Student: The target is polyketide cyclase from Corynebacterium bovis: MSGVTGAPGHDGHPDSGFAPERFRAEESVDIDARPETVFDIVTDVRRTPEWSPVVAEASLREGTAGDDGRPTVGSVIVGVNRKGDRTWTTESRVDVVERPSRFVWTVAGGVVTWGYRIDATDSGCSLTETWHVNDEGFAFFRDRYGDDAAAQLESRRDDALSGIPATLDRIRRIAEAVGVDAEPGDDGA

The starting binder is: MTFKEMLERLERVKEGKPKSAEEILEALVKELQGVAEVEKDEDGNKVLVISFGKNKVVFPVKESFLKELEEHVDDIEDYIMDMFFDFLLSF

This is the structural model for those sequences.
Amino acid sequence: MSGVTGAPGHDGHPDSGFAPERFRAEESVDIDARPETVFDIVTDVRRTPEWSPVVAEASLREGTAGDDGRPTVGSVIVGVNRKGDRTWTTESRVDVVERPSRFVWTVAGGVVTWGYRIDATDSGCSLTETWHVNDEGFAFFRDRYGDDAAAQLESRRDDALSGIPATLDRIRRIAEAVGVDAEPGDDGA
Amino acid sequence: MTFKEMLERLERVKEGKPKSAEEILEALVKELQGVAEVEKDEDGNKVLVISFGKNKVVFPVKESFLKELEEHVDDIEDYIMDMFFDFLLSF
């Protein structure tokens, strides 16, 4: 019988002490629009500022777009992000493009993967925004924070996920307006 | 530059005990030579650009940023690296 015990009694141990399922999340919204309508909106990366509270500009790096100018697997999304007075640029690699149901990308460095999943429903579709931390992300936080890595990553998870409901609601409003003969200036909520 | 090397250089900024935002900014550029620069944006405004791999963080050199530098002199490595962490967890 081995009498050697490994890690101390803390969550977030240096081995695989993370509970990876705690670092994946998703939220959904029902949308009264066709899956194709929603897909074509969320994959038009230049429009990202219309629903993201952080992205000020987004585009596909020249030479990486598909023939139709839209994302394809391996496209690179260049984002200009702004929060308060801070501006930063990101690159993300597109992992999945499956019209009309899936659009998935991984932020540079490999730390986190975001995505949209679209499921047809009787009245339109359900749009799900997904997020998860990859092994590179766990290693990154473990190297930086040691025993405090899980708490630090939970804090970043909470920050990243806090914007999802508003983002989904904005996409829903945009998509539902496409099929509606709306008057200018009517925000009728 | 590796993540570990960037942290080591940021620690040297802290160890130099700079006393003003201007000294902190100068120390950042000095210690992060090769990956940190003060540049001008398209409008002619000063910005500090710090690169890590293909990603960049751009800090407008304004009073609000200078105040934050002074407030975070004792944890400058956390302040700078936390921006990259937020960066890596967003779009």

Tutor: All structures and binding outcomes here are computed, not measured.

Student: What does the binder edit Glu77Arg/Met83Asp do to the interaction with the target?

Tutor: It is predicted to loosen it. Neither this design nor the start has a reliable placement on the target, so contacts cannot say why. The start remains the current lead.

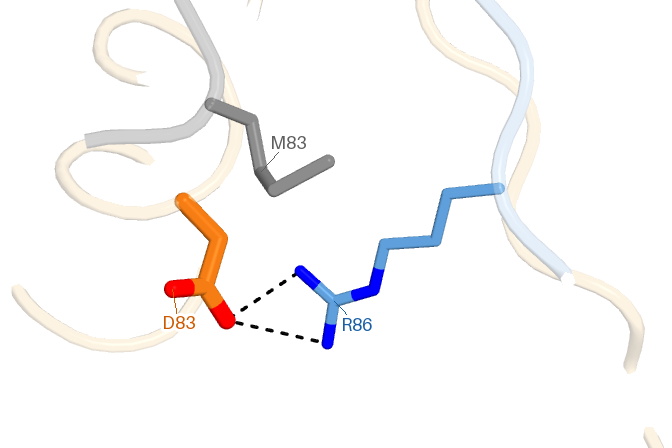
Met83Asp beside target Arg86, with the old side chain gray, the new one orange and target residues blue. Here and below, any dashes link polar atoms that lie close in one sampled model; the description keeps to bonds found in a majority of the models.

Student: Would you expect Phe3Arg/Lys56Gln/Glu77Pro/Leu88Ala to destabilise the complex?

Tutor: Yes, it is likely destabilised, and the edits are dropped. Proline could disturb the binder's fourth helix, but the placement is too uncertain to assign blame.

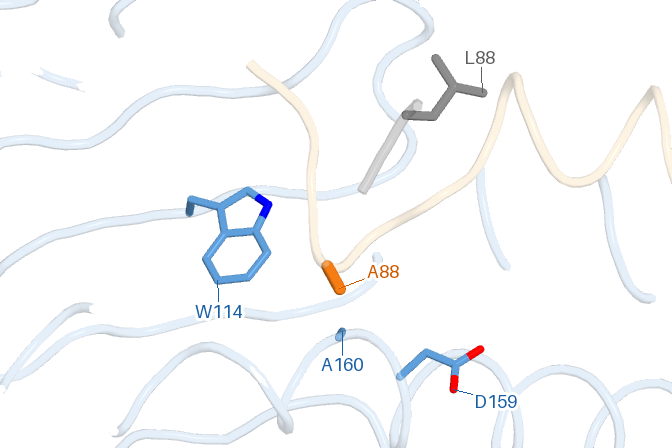
Leu88Ala near target Trp114, Asp159 and Ala160, with the old binder overlaid on the new pose.

Student: Should Asp82Ile/Phe85Met/Phe87Gly/Phe91Asp help the binder engage?

Tutor: No, it should hinder engagement. Three aromatic side chains vanish from the binder's final helix and tail, though there is still no trustworthy interface to interpret. We keep the start.

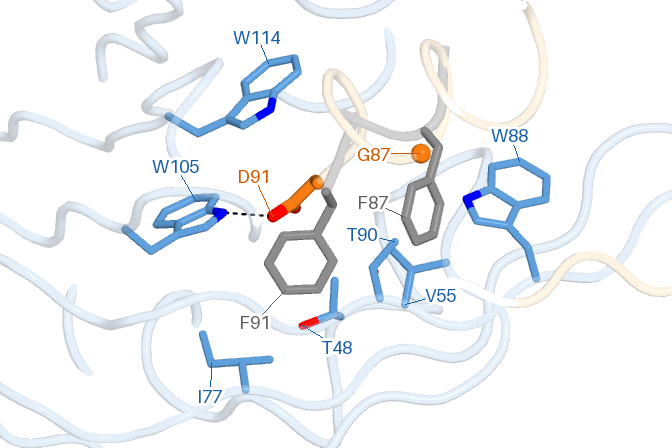
Phe91Asp and Phe87Gly with target Trp88, Thr90, Trp105 and Trp114.

Student: Rate Glu68Arg/Glu77Pro/Asp78Val/Leu89Ile: helps, hurts or neutral?

Tutor: It hurts predicted binding, so the start stays. The binder loses three acidic side chains, but its position remains unresolved and the cause unclear.

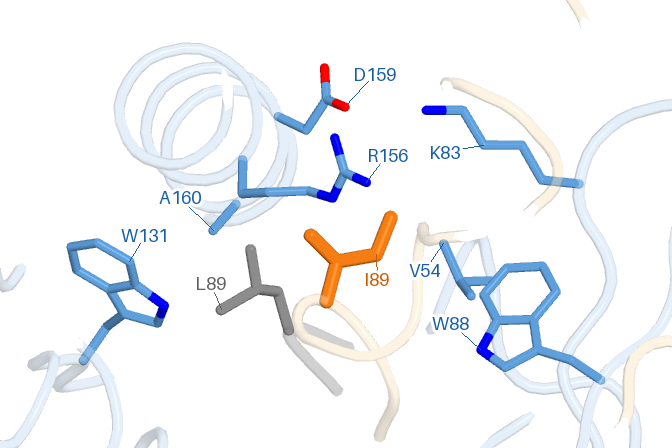
Leu89Ile near target Trp88, Trp131 and Arg156.

Student: Does Gly53Asn/Phe85Met weaken or strengthen the association?

Tutor: It strengthens the modelled association, and a credible pose emerges. The binder's loop residue Asn53 rests against target Phe140, while Met85, in the fourth helix, nestles among target Phe140, Phe141, Arg144 and Tyr145. Flexible methionine may suit this aromatic patch, although neither edit is isolated. This becomes the current lead.

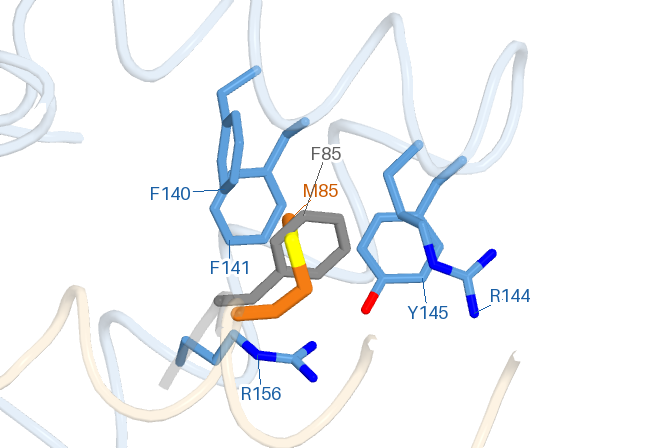
Phe85Met with target Phe140, Phe141, Arg144 and Tyr145.

Student: Is Asn55Ile/Phe87Lys bad news for binding?

Tutor: No, the prediction is good news, and both edits stay. On the binder's third strand, position 55 trades a hydrogen bond to the backbone of target Ala108 for nonpolar contact with target Trp88, Thr90 and Ala108. Binder position 87 loses target Thr90 but keeps Trp88, where lysine's long carbon chain can lie along the ring. Either edit could be responsible.

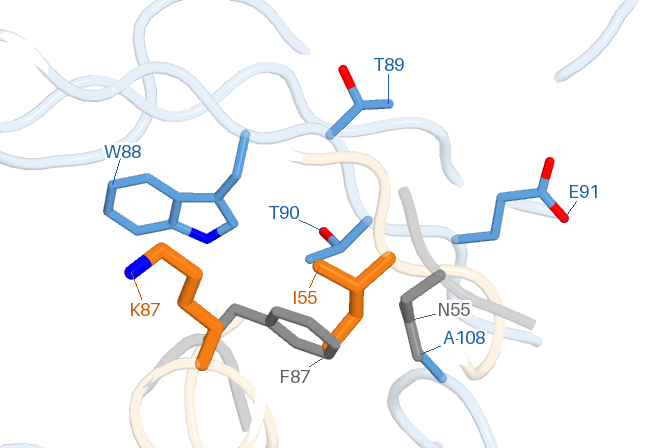
Asn55Ile and Phe87Lys with target Trp88, Thr90 and Ala108.

Student: What does Met83Glu do to the interaction?

Tutor: It tightens it greatly in the prediction. Binder Met83, in the fourth helix, simply lies against target Arg86. Glutamate keeps that contact and adds a salt bridge, so complementary charge at a similar reach probably explains the gain. The earlier aspartate here came with another edit and no settled pose, so it is not a fair comparison. Glu83 joins the current lead.

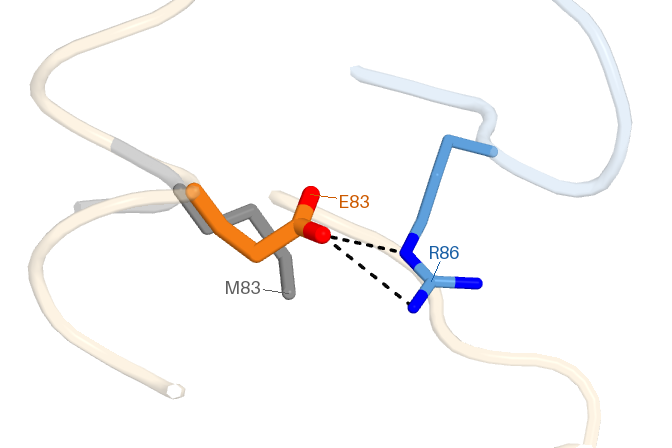
Met83Glu with target Arg86.

Student: Would you expect Leu88Ile to destabilise the complex?

Tutor: No, stability likely stays about the same. Binder Leu88 sits against target Val111 and Phe140, and isoleucine keeps both while reaching Phe141. This greasy patch seems to accept either shape. Leucine stays.

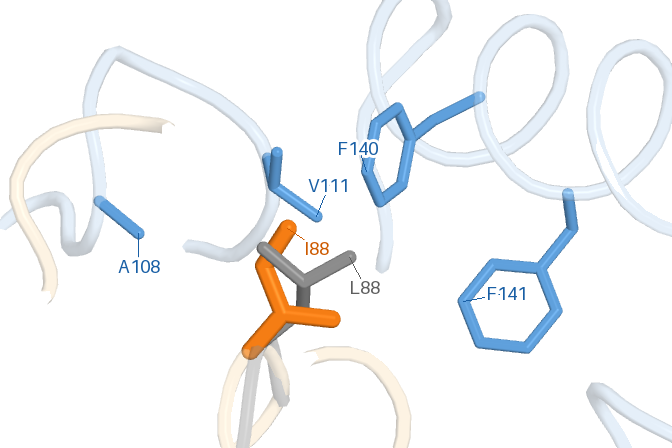
Leu88Ile with target Val111, Phe140 and Phe141.

Student: Should Val57Pro/Leu88Gln help engagement?

Tutor: No, it should hinder it. Binder Val57 leans on target Trp88, whereas proline only grazes Thr87 and Trp88 and lacks the backbone NH used in strand pairing. Binder Gln88 still meets target Val111 and Phe140, but puts a polar amide on a nonpolar surface. The binder's tail also loses a hydrogen bond to target Trp131. Either edit could be costly, and neither is kept.

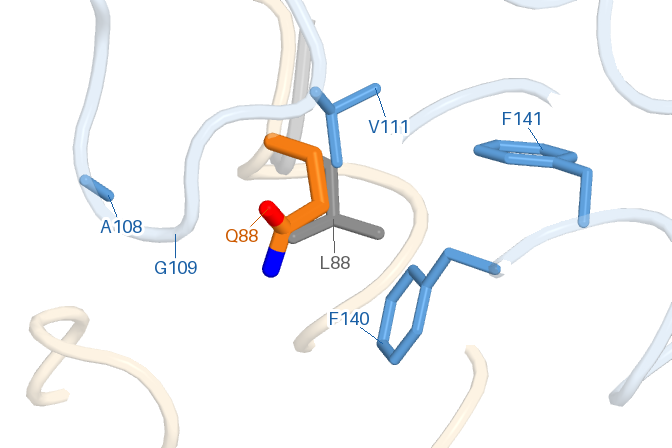
Leu88Gln with target Val111, Phe140 and Phe141.

Student: How would you rate Asp78Ser/Tyr79Ser/Glu83Gln/Asp86Tyr?

Tutor: It hurts badly in the prediction, and the design is discarded. In the current lead, binder Asp78, Glu83 and Asp86 form salt bridges with target Arg144, Arg86 and Arg156 respectively, and binder Tyr79 hydrogen bonds to target Arg86. With all four replaced, the pose is no longer dependable. Together, these arginine partners appear to anchor the helix.

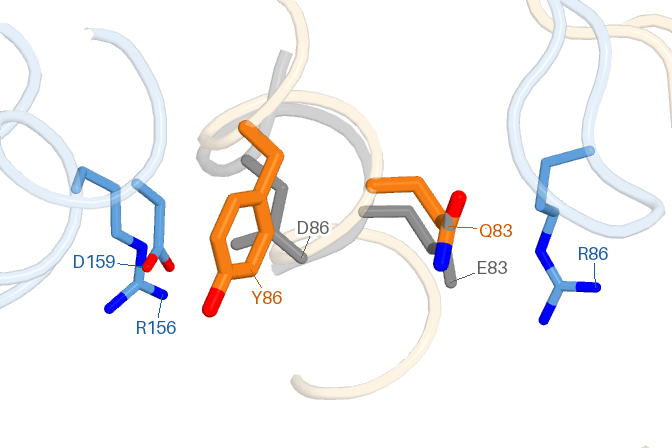
Asp86Tyr and Glu83Gln with target Arg86, Arg156 and Asp159.

Student: Does Lys54Gly/Val57Leu/Val58Ile/Met85Gly weaken or strengthen the association?

Tutor: Neither, as modelled, so the current lead stands. Binder Gly54 gains a backbone hydrogen bond with target Glu91, where lysine only brushed the surface. Binder Leu57 has less contact with target Trp88, and Ile58 preserves the backbone pairing with target Thr87. Binder Gly85 gives up most of methionine's contact, but binder Met81 now reaches target Phe140. Gains and losses may cancel.

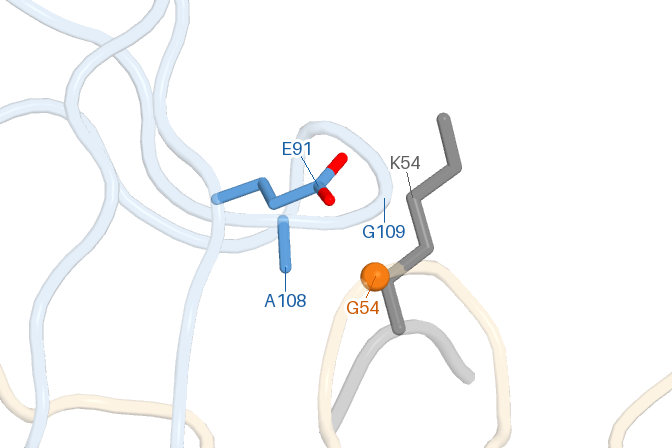
Lys54Gly with target Glu91, Ala108 and Gly109.

Student: Is Asn53Met/Ile55Met/Val57Ala/Asp86Glu bad news?

Tutor: Yes, predicted binding suffers, and none is kept. Binder Met53 adds target Gly109 to its Phe140 contact, Met55 shifts from target Trp88 and Ala108 to Thr90, and Ala57 still meets target Trp88. Binder Glu86 loses the salt bridge that aspartate makes with target Arg156. The longer acid may fit poorly, but it is only one suspect.

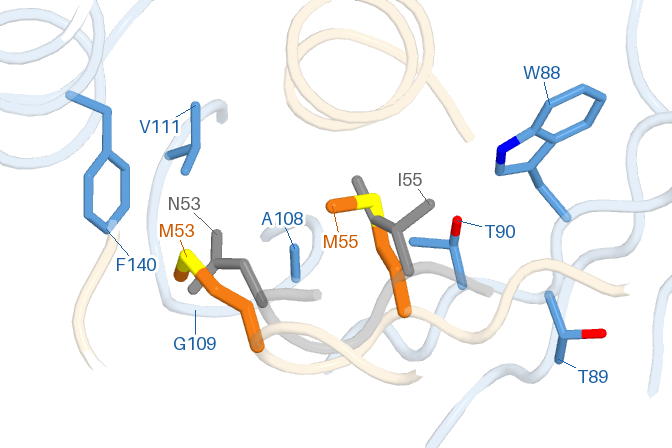
Asn53Met and Ile55Met with target Trp88, Thr90, Ala108, Gly109 and Phe140.

Student: What does Ile55Met alone do to the interaction?

Tutor: Nothing notable; the predicted interaction holds. Methionine keeps target Trp88 and exchanges Ala108 for Thr90, while binder Phe91 loses its backbone hydrogen bond to target Thr90. That points to the other edits, or their combination, for the previous decline. Isoleucine stays.

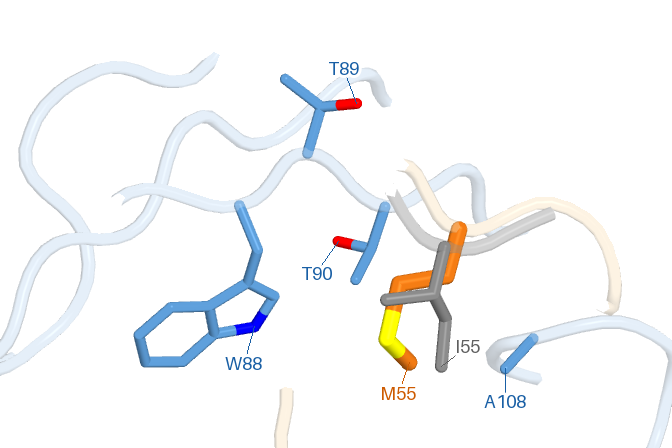
Ile55Met with target Trp88, Thr90 and Ala108.

Student: Would you expect Phe84Tyr to destabilise the complex?

Tutor: No, it is likely stabilised, and Tyr84 is carried forward. Neither ring at this fourth-helix position touches the target consistently, so any effect is presumably indirect. Binder Lys4 and Leu7, in the first helix, now meet target Asp143 and Arg144 respectively, and binder Asn53 hydrogen bonds to target Glu136, while binder Ile55 leaves target Trp88. The added hydroxyl may adjust how the binder's helices sit.

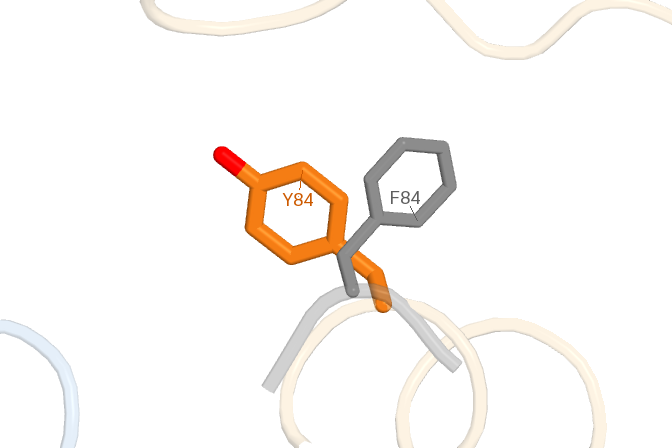
Phe84Tyr, with no target residue close enough to be drawn.

Student: Should Val57Leu/Val58Ile/Met81Leu/Phe91Arg help engagement?

Tutor: Yes, it should help, and this becomes the current lead. The binder's terminal Phe91 occupies a largely hydrophobic pocket including target Val55, Ile77 and Trp105. Arginine instead lies against target Trp105 and Trp114, hydrogen bonds to Tyr116 and forms a salt bridge with Glu129, suiting both aromatic and acidic neighbours. Binder Leu57 eases off target Trp88, Ile58 and Leu81 retain target Thr87 and Arg144 respectively, and Leu89 gains target Phe141. No single edit can claim the gain.

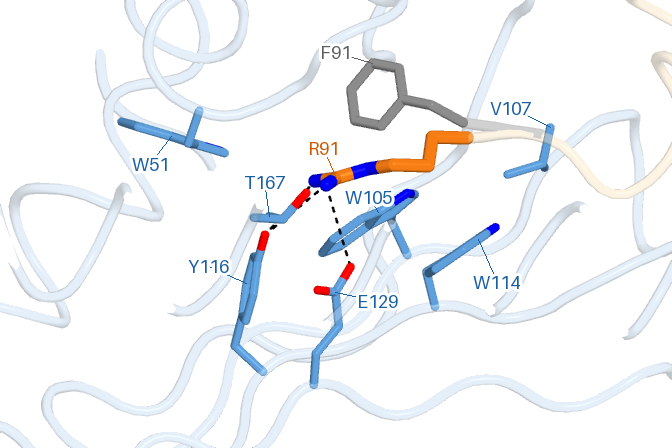
Phe91Arg with target Trp105, Trp114, Tyr116 and Glu129.

Student: Rate Arg91Asn.

Tutor: Neutral in the prediction. Asparagine gives up arginine's whole network for a hydrogen bond to target Asn81, while binder Leu89 gains a backbone hydrogen bond to target Trp131. The tail apparently has other ways to settle, so that attractive salt bridge looks dispensable. Arg91 remains.

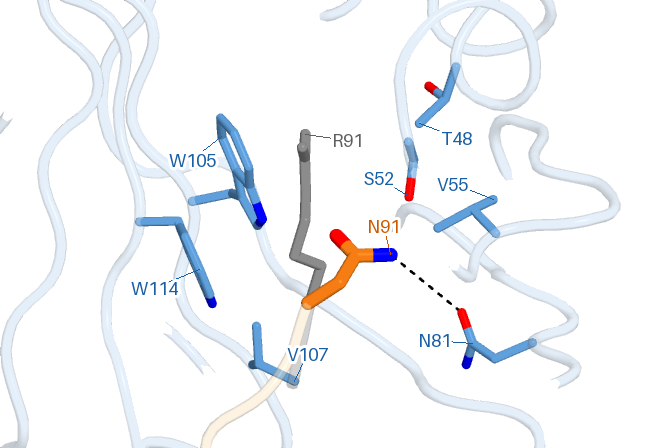
Arg91Asn with target Asn81, Trp105 and Trp114.

Student: Does Leu7Gly weaken or strengthen the association?

Tutor: It weakens the computed association. Binder Leu7 lies against target Asp143 and Arg144, and glycine makes no lasting contact. Binder Phe3 loses those same partners, and Lys4 loses target Asp143. Glycine removes contact surface and favors helices poorly, so it may unsettle this part of the first helix. Leucine stays.

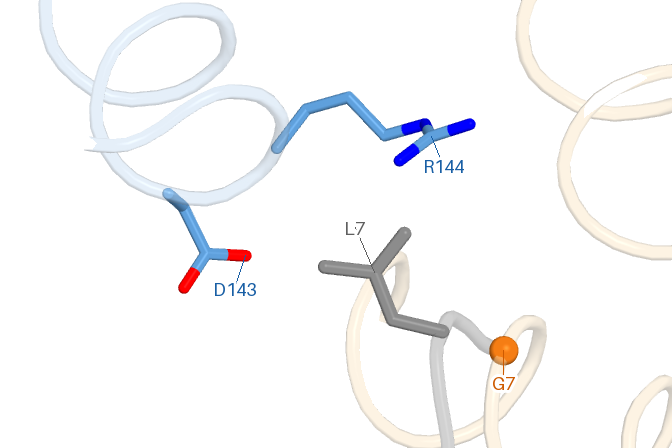
Leu7Gly with target Asp143 and Arg144.

Student: Which design is best overall?

Tutor: The one carrying Gly53Asn/Asn55Ile/Val57Leu/Val58Ile/Met81Leu/Met83Glu/Phe84Tyr/Phe85Met/Phe87Lys/Phe91Arg. It is predicted to bind far better than the start, with a confidently modelled interface: MTFKEMLERLERVKEGKPKSAEEILEALVKELQGVAEVEKDEDGNKVLVISFNKIKLIFPVKESFLKELEEHVDDIEDYILDEYMDKLLSR

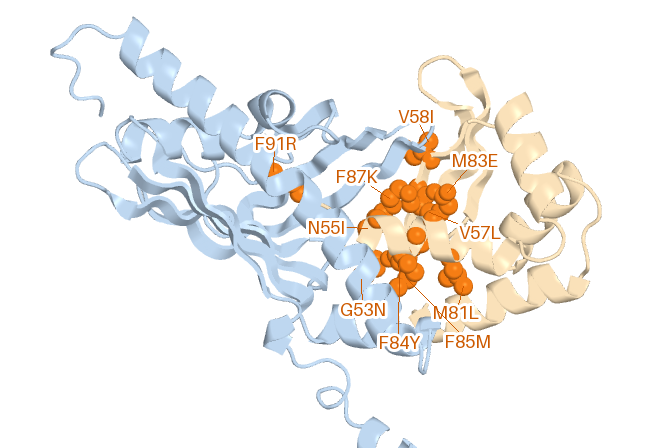
The final complex, with the target pale blue, the binder pale orange and side chains that differ from the start as orange spheres.

Student: What does this target want from a binder?

Tutor: The predictions favor acids facing its arginines. The clearest case is binder Glu83 at target Arg86, supported by binder Glu68 and Tyr79. Binder Asp78 and Asp82 pair with target Arg144, and binder Asp86 with target Arg156.

They also favor nonpolar side chains around target Phe140 and Phe141, such as binder Met85, Leu89 and leucine or isoleucine at 88, though Met85 can be lost alongside other edits. Binder Phe3 and Leu7 cover target Asp143 and Arg144, and tyrosine at binder position 84 appears to help indirectly.

The backbones of binder residues 54, 56 and 58 pair with target Glu91, Thr89 and Thr87. Binder position 55 accepts isoleucine or methionine, and position 91 arginine or asparagine.

Avoid stripping the fourth helix of its acids or putting glycine at binder position 7. Proline in the pairing strand, a polar residue at 88 and a longer acid at 86 also look risky, although each appears only alongside other edits.